# Mutating a nanobody against a DUF2508 family protein

The target was a DUF2508 family protein from Ligilactobacillus saerimneri.

Target sequence: MTKAGEGTKKEPTAIGSNIKHLQEKYSTKIEDWELIAKAHKLAIDTFDEPRDEFEMKNNAVIVSRYKLALDKIVYYKRLLAEVTDE

Starting nanobody, numbered sequentially along the chain: QVQLQESGGGLVQAGGSLRLSCAASGSTSGILTMDWDRQAPGKQRELVATISSGGRTIYADSVKGRFTISRDNAKNTVYLQMNSLKPEDTAVYYCNALRRDSSGRVLYYWGQGTQVTVSS

Folding the sequences together gives this model.
């Protein structure tokens, strides 16, 4: 039915404070990984024909790190949604 | 264009500590992030820690609370303090830099790596 948030308003609770700390933690993690993703996406958007084996491996590492960052963003968004849902 | 030299690796007993260093030289302007990665035999390379040019730090969940990345801008050097080491931390540790050059091209640079071996 409707949410029963009444208890959290009448007195501060350790559970309510812990939820807020988790939300802040997960939001910060999302922001951190978005910064990493943006830096690597910038690199991907400027890919040229690789000039040698170093640049070929470089592109692969950049793509792999970009994928990691996207996976982490999805993961922390899921955690944030879980602690925000009833 | 950027040279990275890792040092500080070695053999240590489980529970011990090591401090890795990564000295950057050459064209060090435009560095966006510096990272520590590691690779164990037969495994894929994984991110351990990142520090951005603005000083924001990011850690893999497996090392958070045990490892600390830091930077000395005057020396163009990044450190990884590794405490409470476990055999699972055994790997070659690589220092990386993501750098944007004056033409706008963004490339990763990495060193040759330094071996860390944690024995029980």

All structures and binding effects here came from model predictions, and none was measured experimentally.

## Round 1: position 107

Arginine in place of Leu107, in CDR3, was predicted to be neutral. Leucine had only grazed the target's Asn58, whereas arginine formed a salt bridge with its Glu55. Meanwhile, the nanobody's Trp110 lost contact with target Lys57, possibly offsetting the gain. The starting design remained the baseline.

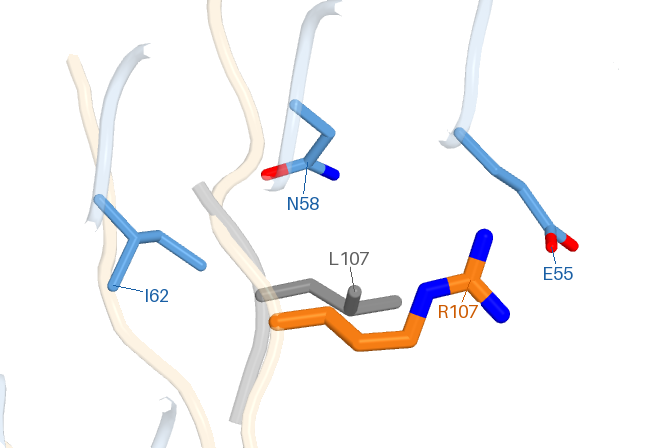
Arginine (orange) in place of Leu107 (gray), with target Glu55, Asn58 and Ile62 (blue). Each close-up shows one of several predicted models, with close polar atoms joined by dashes; the discussion ignores those that don't recur across predictions.

## Round 2: positions 100 and 108

Tyrosine in place of Arg100 and tryptophan in place of Tyr108, both in CDR3, were together predicted to be deleterious. Arg100 had rested on target Leu42. Tyr108 had packed against target Val61 and Ile62 and hydrogen-bonded to Asn58 and Arg65. Tryptophan's bulk may have fitted poorly, but no reliable binding pose emerged to show it.

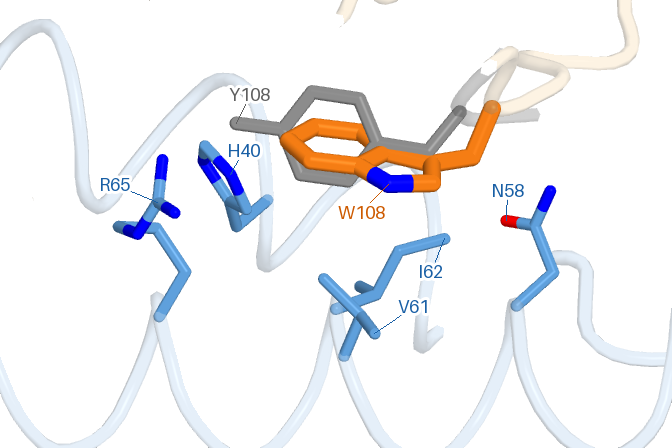
Tryptophan at 108, overlaid on the earlier pose, with target Asn58, Val61, Ile62 and Arg65.

## Round 3: positions 107 and 108

Pairing isoleucine in place of Leu107 with phenylalanine in place of Tyr108 was also predicted to be deleterious. Phenylalanine lacks the hydroxyl that presumably bonded to target Arg65, while isoleucine branches closer to the backbone than leucine. The pose was uncertain, and either change could have been responsible.

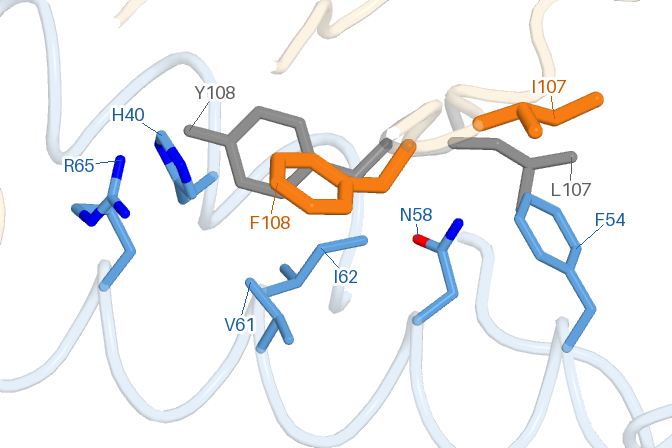
Isoleucine at 107 and phenylalanine at 108, overlaid on the earlier pose, with target Asn58, Ile62 and Arg65.

## Round 4: positions 58 and 105

Leucine in place of Ile58 (CDR2), with proline in place of Arg105 (CDR3), was predicted to be deleterious. Ile58 had packed on the target's helical Asp32, Trp33 and Ile36. Arg105 had paired with target Glu55, though near the like-charged Arg51. Proline removed that charge and may have constrained the loop, but the complex could not be modelled confidently.

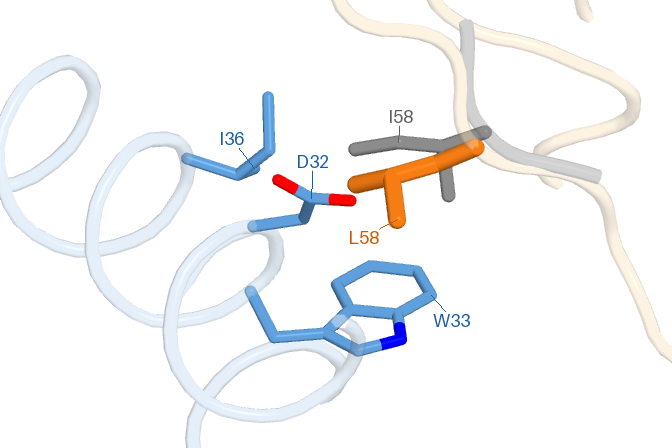
Leucine at 58, with target Asp32, Trp33 and Ile36.

## Round 5: positions 58 and 106

The prediction was deleterious for phenylalanine in place of both Ile58 and CDR3's Val106. Valine had sat against the target's helical Leu42 and Ala43. Aromatic rings may have crowded either site, although no dependable pose was available to check.

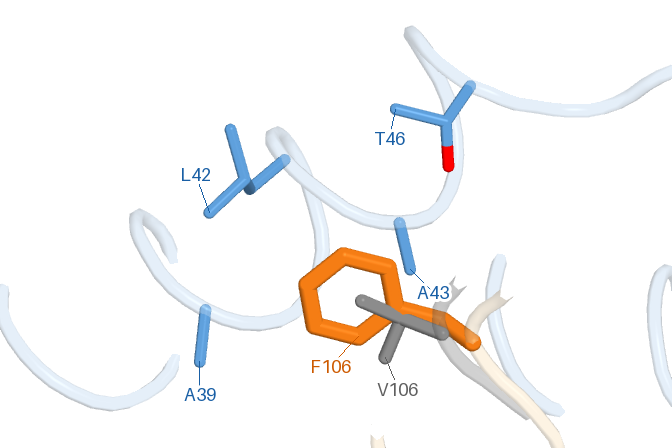
Phenylalanine at 106, with target Ala39, Leu42, Ala43 and Thr46.

## Round 6: position 108

Histidine in place of Tyr108 was predicted to be beneficial and became the baseline. It gave up tyrosine's contacts with target Val61 and Arg65, packed against Phe47, Asn58, Asn59 and Ile62, and hydrogen-bonded to Asn59. A smaller, polar ring seemed to suit this mixture of amide and hydrophobic side chains.

In the nanobody framework, Arg45 gained a hydrogen bond to target Asn58, Asp61 lost its salt bridge to target Lys72, and Trp110 lost contact with target Lys57.

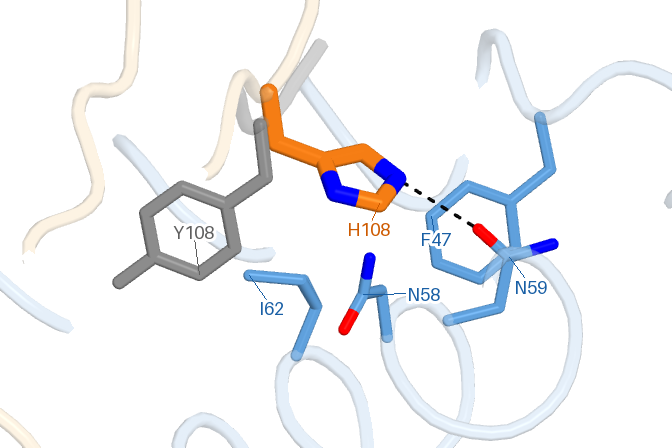
Histidine at 108, with the old binder overlaid on the new pose, beside target Phe47, Asn58, Asn59 and Ile62.

## Round 7: position 106

Alanine in place of Val106 was predicted to be strongly deleterious. Valine had packed on target Leu42 and Ala43, with a backbone hydrogen bond to Thr46. The variant had no trustworthy pose, but since this was the only mutation, valine's extra methyl groups probably helped seat the loop.

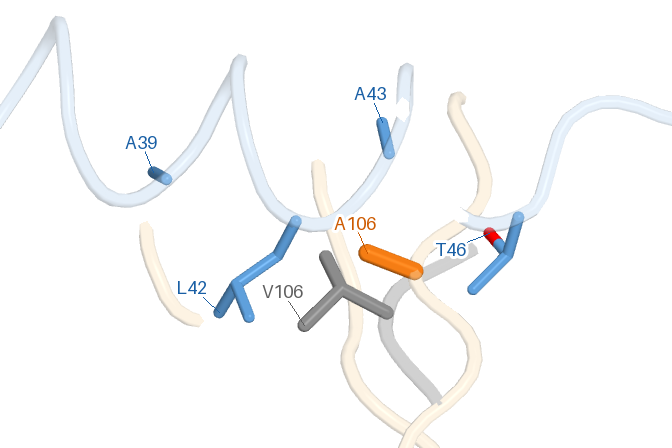
Alanine at 106, with target Ala39, Leu42, Ala43 and Thr46.

## Round 8: positions 56 and 57

In CDR2, lysine in place of Arg56 plus leucine in place of Thr57 was predicted to be deleterious. Arginine had formed salt bridges with target Glu31 and Asp32, whereas lysine kept only the one to Asp32. Position 57 merely brushed that aspartate before and after. Arginine's broader charged group probably spanned the acidic patch better, though the mutations were not tested separately.

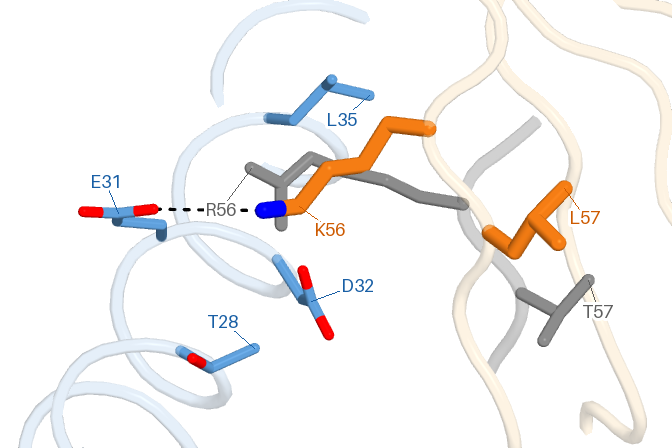
Lysine at 56 and leucine at 57, with target Thr28, Glu31, Asp32 and Leu35.

## Round 9: positions 33 and 58

Histidine in place of Thr33 (CDR1), combined with leucine in place of Ile58, was predicted to be strongly deleterious. Threonine had lain at the edge of target Leu35 and Ile36, where a ring might not fit. The unresolved pose left the cause open.

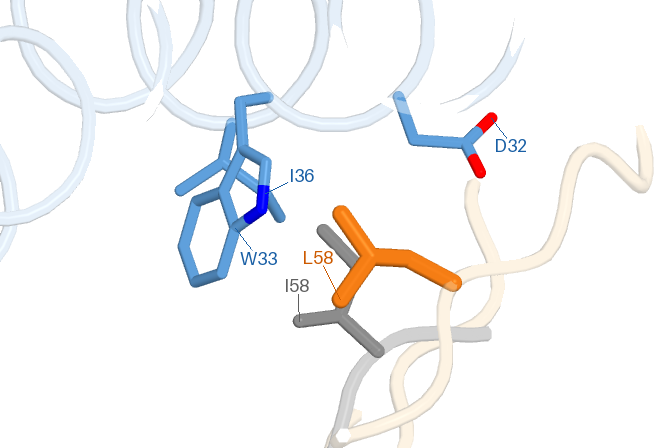
Leucine at 58, with target Asp32, Trp33 and Ile36.

## Round 10: position 58

On its own, tyrosine in place of Ile58 was predicted to be strongly deleterious. It still touched target Trp33 but lost Asp32 and Ile36, suggesting that the large ring could not settle against the helix. New packing between nanobody Leu32 and target Ala39 did not compensate.

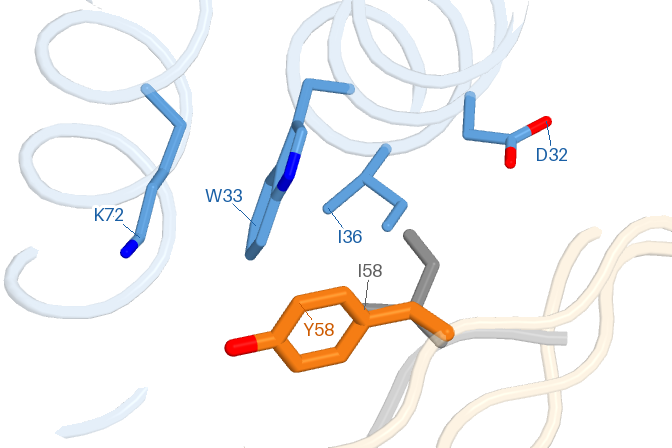
Tyrosine at 58, with target Asp32, Trp33, Ile36 and Lys72.

## Round 11: positions 33 and 35

Two CDR1 mutations, asparagine in place of Thr33 and glutamate in place of Asp35, were predicted to be strongly deleterious. Asp35 had formed a salt bridge with target Arg65. Glutamate's extra length might have misplaced the charge, but the pose was unreliable and asparagine could equally have contributed.

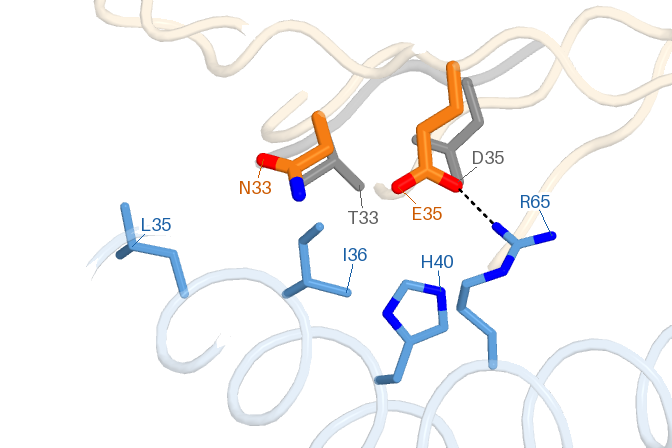
Asparagine at 33 and glutamate at 35, with target Leu35, Ile36, His40 and Arg65.

## Round 12: positions 33, 57 and 98

Glutamine in place of Thr33, asparagine in place of Thr57 and threonine in place of Leu98 were jointly predicted to be strongly deleterious. The original threonines had made only glancing contacts, while Leu98, in CDR3, had packed on target Ala39 and His40. A smaller, polar residue may have covered that helix poorly, though no convincing pose emerged.

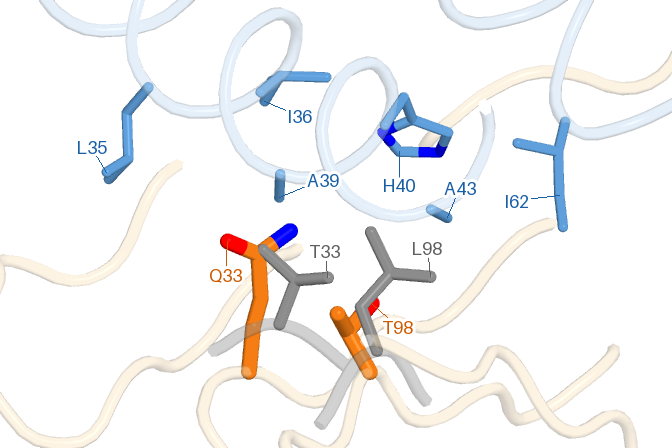
Glutamine at 33 and threonine at 98, with target Leu35, Ile36, Ala39 and His40.

## Round 13: positions 98 and 107

Isoleucine in place of Leu98, alongside arginine in place of Leu107, was predicted to be beneficial, and both entered the baseline. Isoleucine preserved the packing on target Ala39 and His40. Leu107 had skimmed target Thr46, whereas arginine formed a salt bridge with Asp48 in a target loop. Nanobody Leu32 also gained contact with target Ala39.

The same arginine had found a different partner in round 1, so its value may have depended on the histidine at 108 or the accompanying isoleucine.

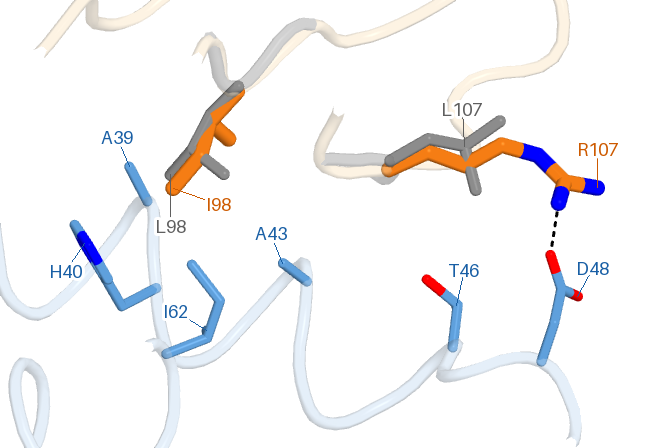
Isoleucine at 98 and arginine at 107, with target Ala39, His40, Thr46 and Asp48.

## Round 14: positions 58, 98 and 105

Methionine in place of Ile58, asparagine in place of Ile98 and lysine in place of Arg105 were predicted to be strongly deleterious as a set. Both isoleucines had packed on the target's helical surface. Arg105 had paired with target Asp48 and hydrogen-bonded to the backbone of Thr46. Lysine offers fewer hydrogen-bond donors and asparagine is polar, but without a credible pose these remained only possible explanations.

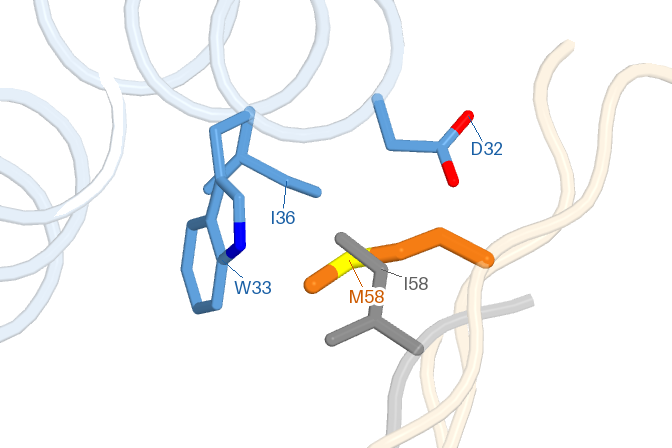
Methionine at 58, with target Asp32, Trp33 and Ile36.

## Round 15: positions 33 and 58

Glutamate in place of Thr33, with arginine in place of Ile58, was likewise predicted to be strongly deleterious. Both introduced charge where the original residues had approached the target's hydrophobic Ile36. Burying those charges may have been costly, although the pose was indeterminate.

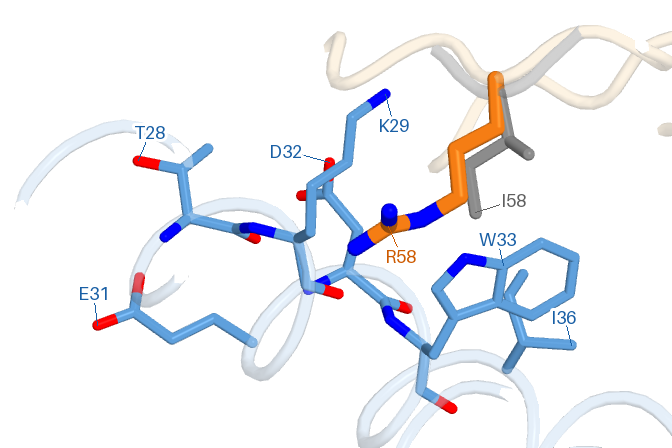
Arginine at 58, overlaid on the earlier pose, with target Asp32, Trp33 and Ile36.

## Round 16: positions 30, 52 and 58

Asparagine in place of Gly30 (CDR1), leucine in place of Ser52 (CDR2) and leucine in place of Ile58 were together predicted to be beneficial, and all were kept. Position 30 made no stable target contact either way. Ser52 had touched target Leu35, whereas Leu52 packed on Asp32 and Ile36. Leu58 retained target Asp32 and Trp33 but released Ile36. Nanobody Thr50 also lost Ile36, while Arg56 gained target Thr28.

Leu52 apparently took over covering target Ile36. That might explain why Leu58 was tolerated here after appearing in the deleterious combinations of rounds 4 and 9, but no mutation was isolated.

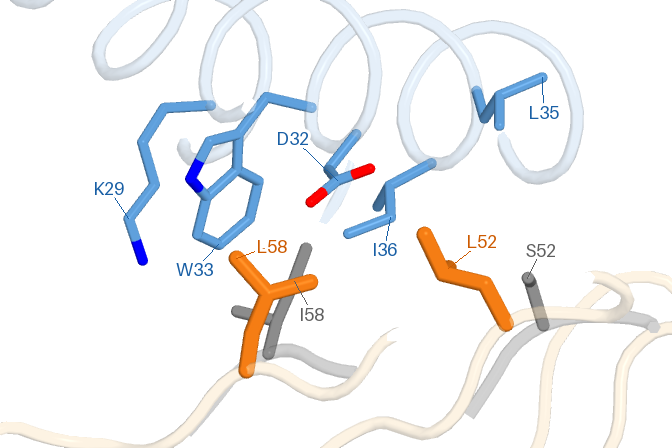
Leucines at 52 and 58, with target Asp32, Trp33, Leu35 and Ile36.

## What this target wanted from a binder

The best design came from round 16. It had a confidently modelled interface and was predicted to be far better than the start.

Final sequence: QVQLQESGGGLVQAGGSLRLSCAASGSTSNILTMDWDRQAPGKQRELVATILSGGRTLYADSVKGRFTISRDNAKNTVYLQMNSLKPEDTAVYYCNAIRRDSSGRVRHYWGQGTQVTVSS

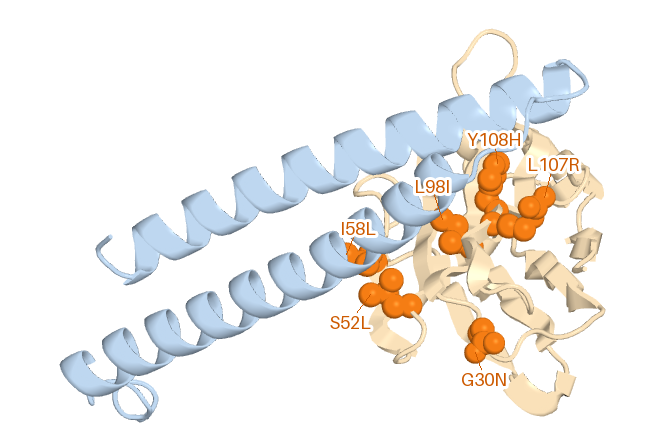
The final complex, with the target pale blue, the nanobody pale orange and the changed side chains as orange spheres.

The predictions favored aliphatic side chains along the target helix from Asp32 to Ala43, supplied by nanobody Leu52, Leu58, Ile98 and Val106. They preferred histidine at 108, against target Phe47, Asn59 and Ile62, while framework Trp110 covered target Phe54 and Val61.

Complementary charges accompanied that packing: nanobody Arg56 met target Glu31 and Asp32, nanobody Arg107 met target Asp48, and nanobody Asp35 and Asp37 met target Arg65.

The clearest changes to avoid were tyrosine at 58 and alanine at 106. The predictions also disfavored every design that replaced the nanobody's Thr33, Asp35, Arg56 or Arg105, or put a polar residue at 98, although those mutations always came with others.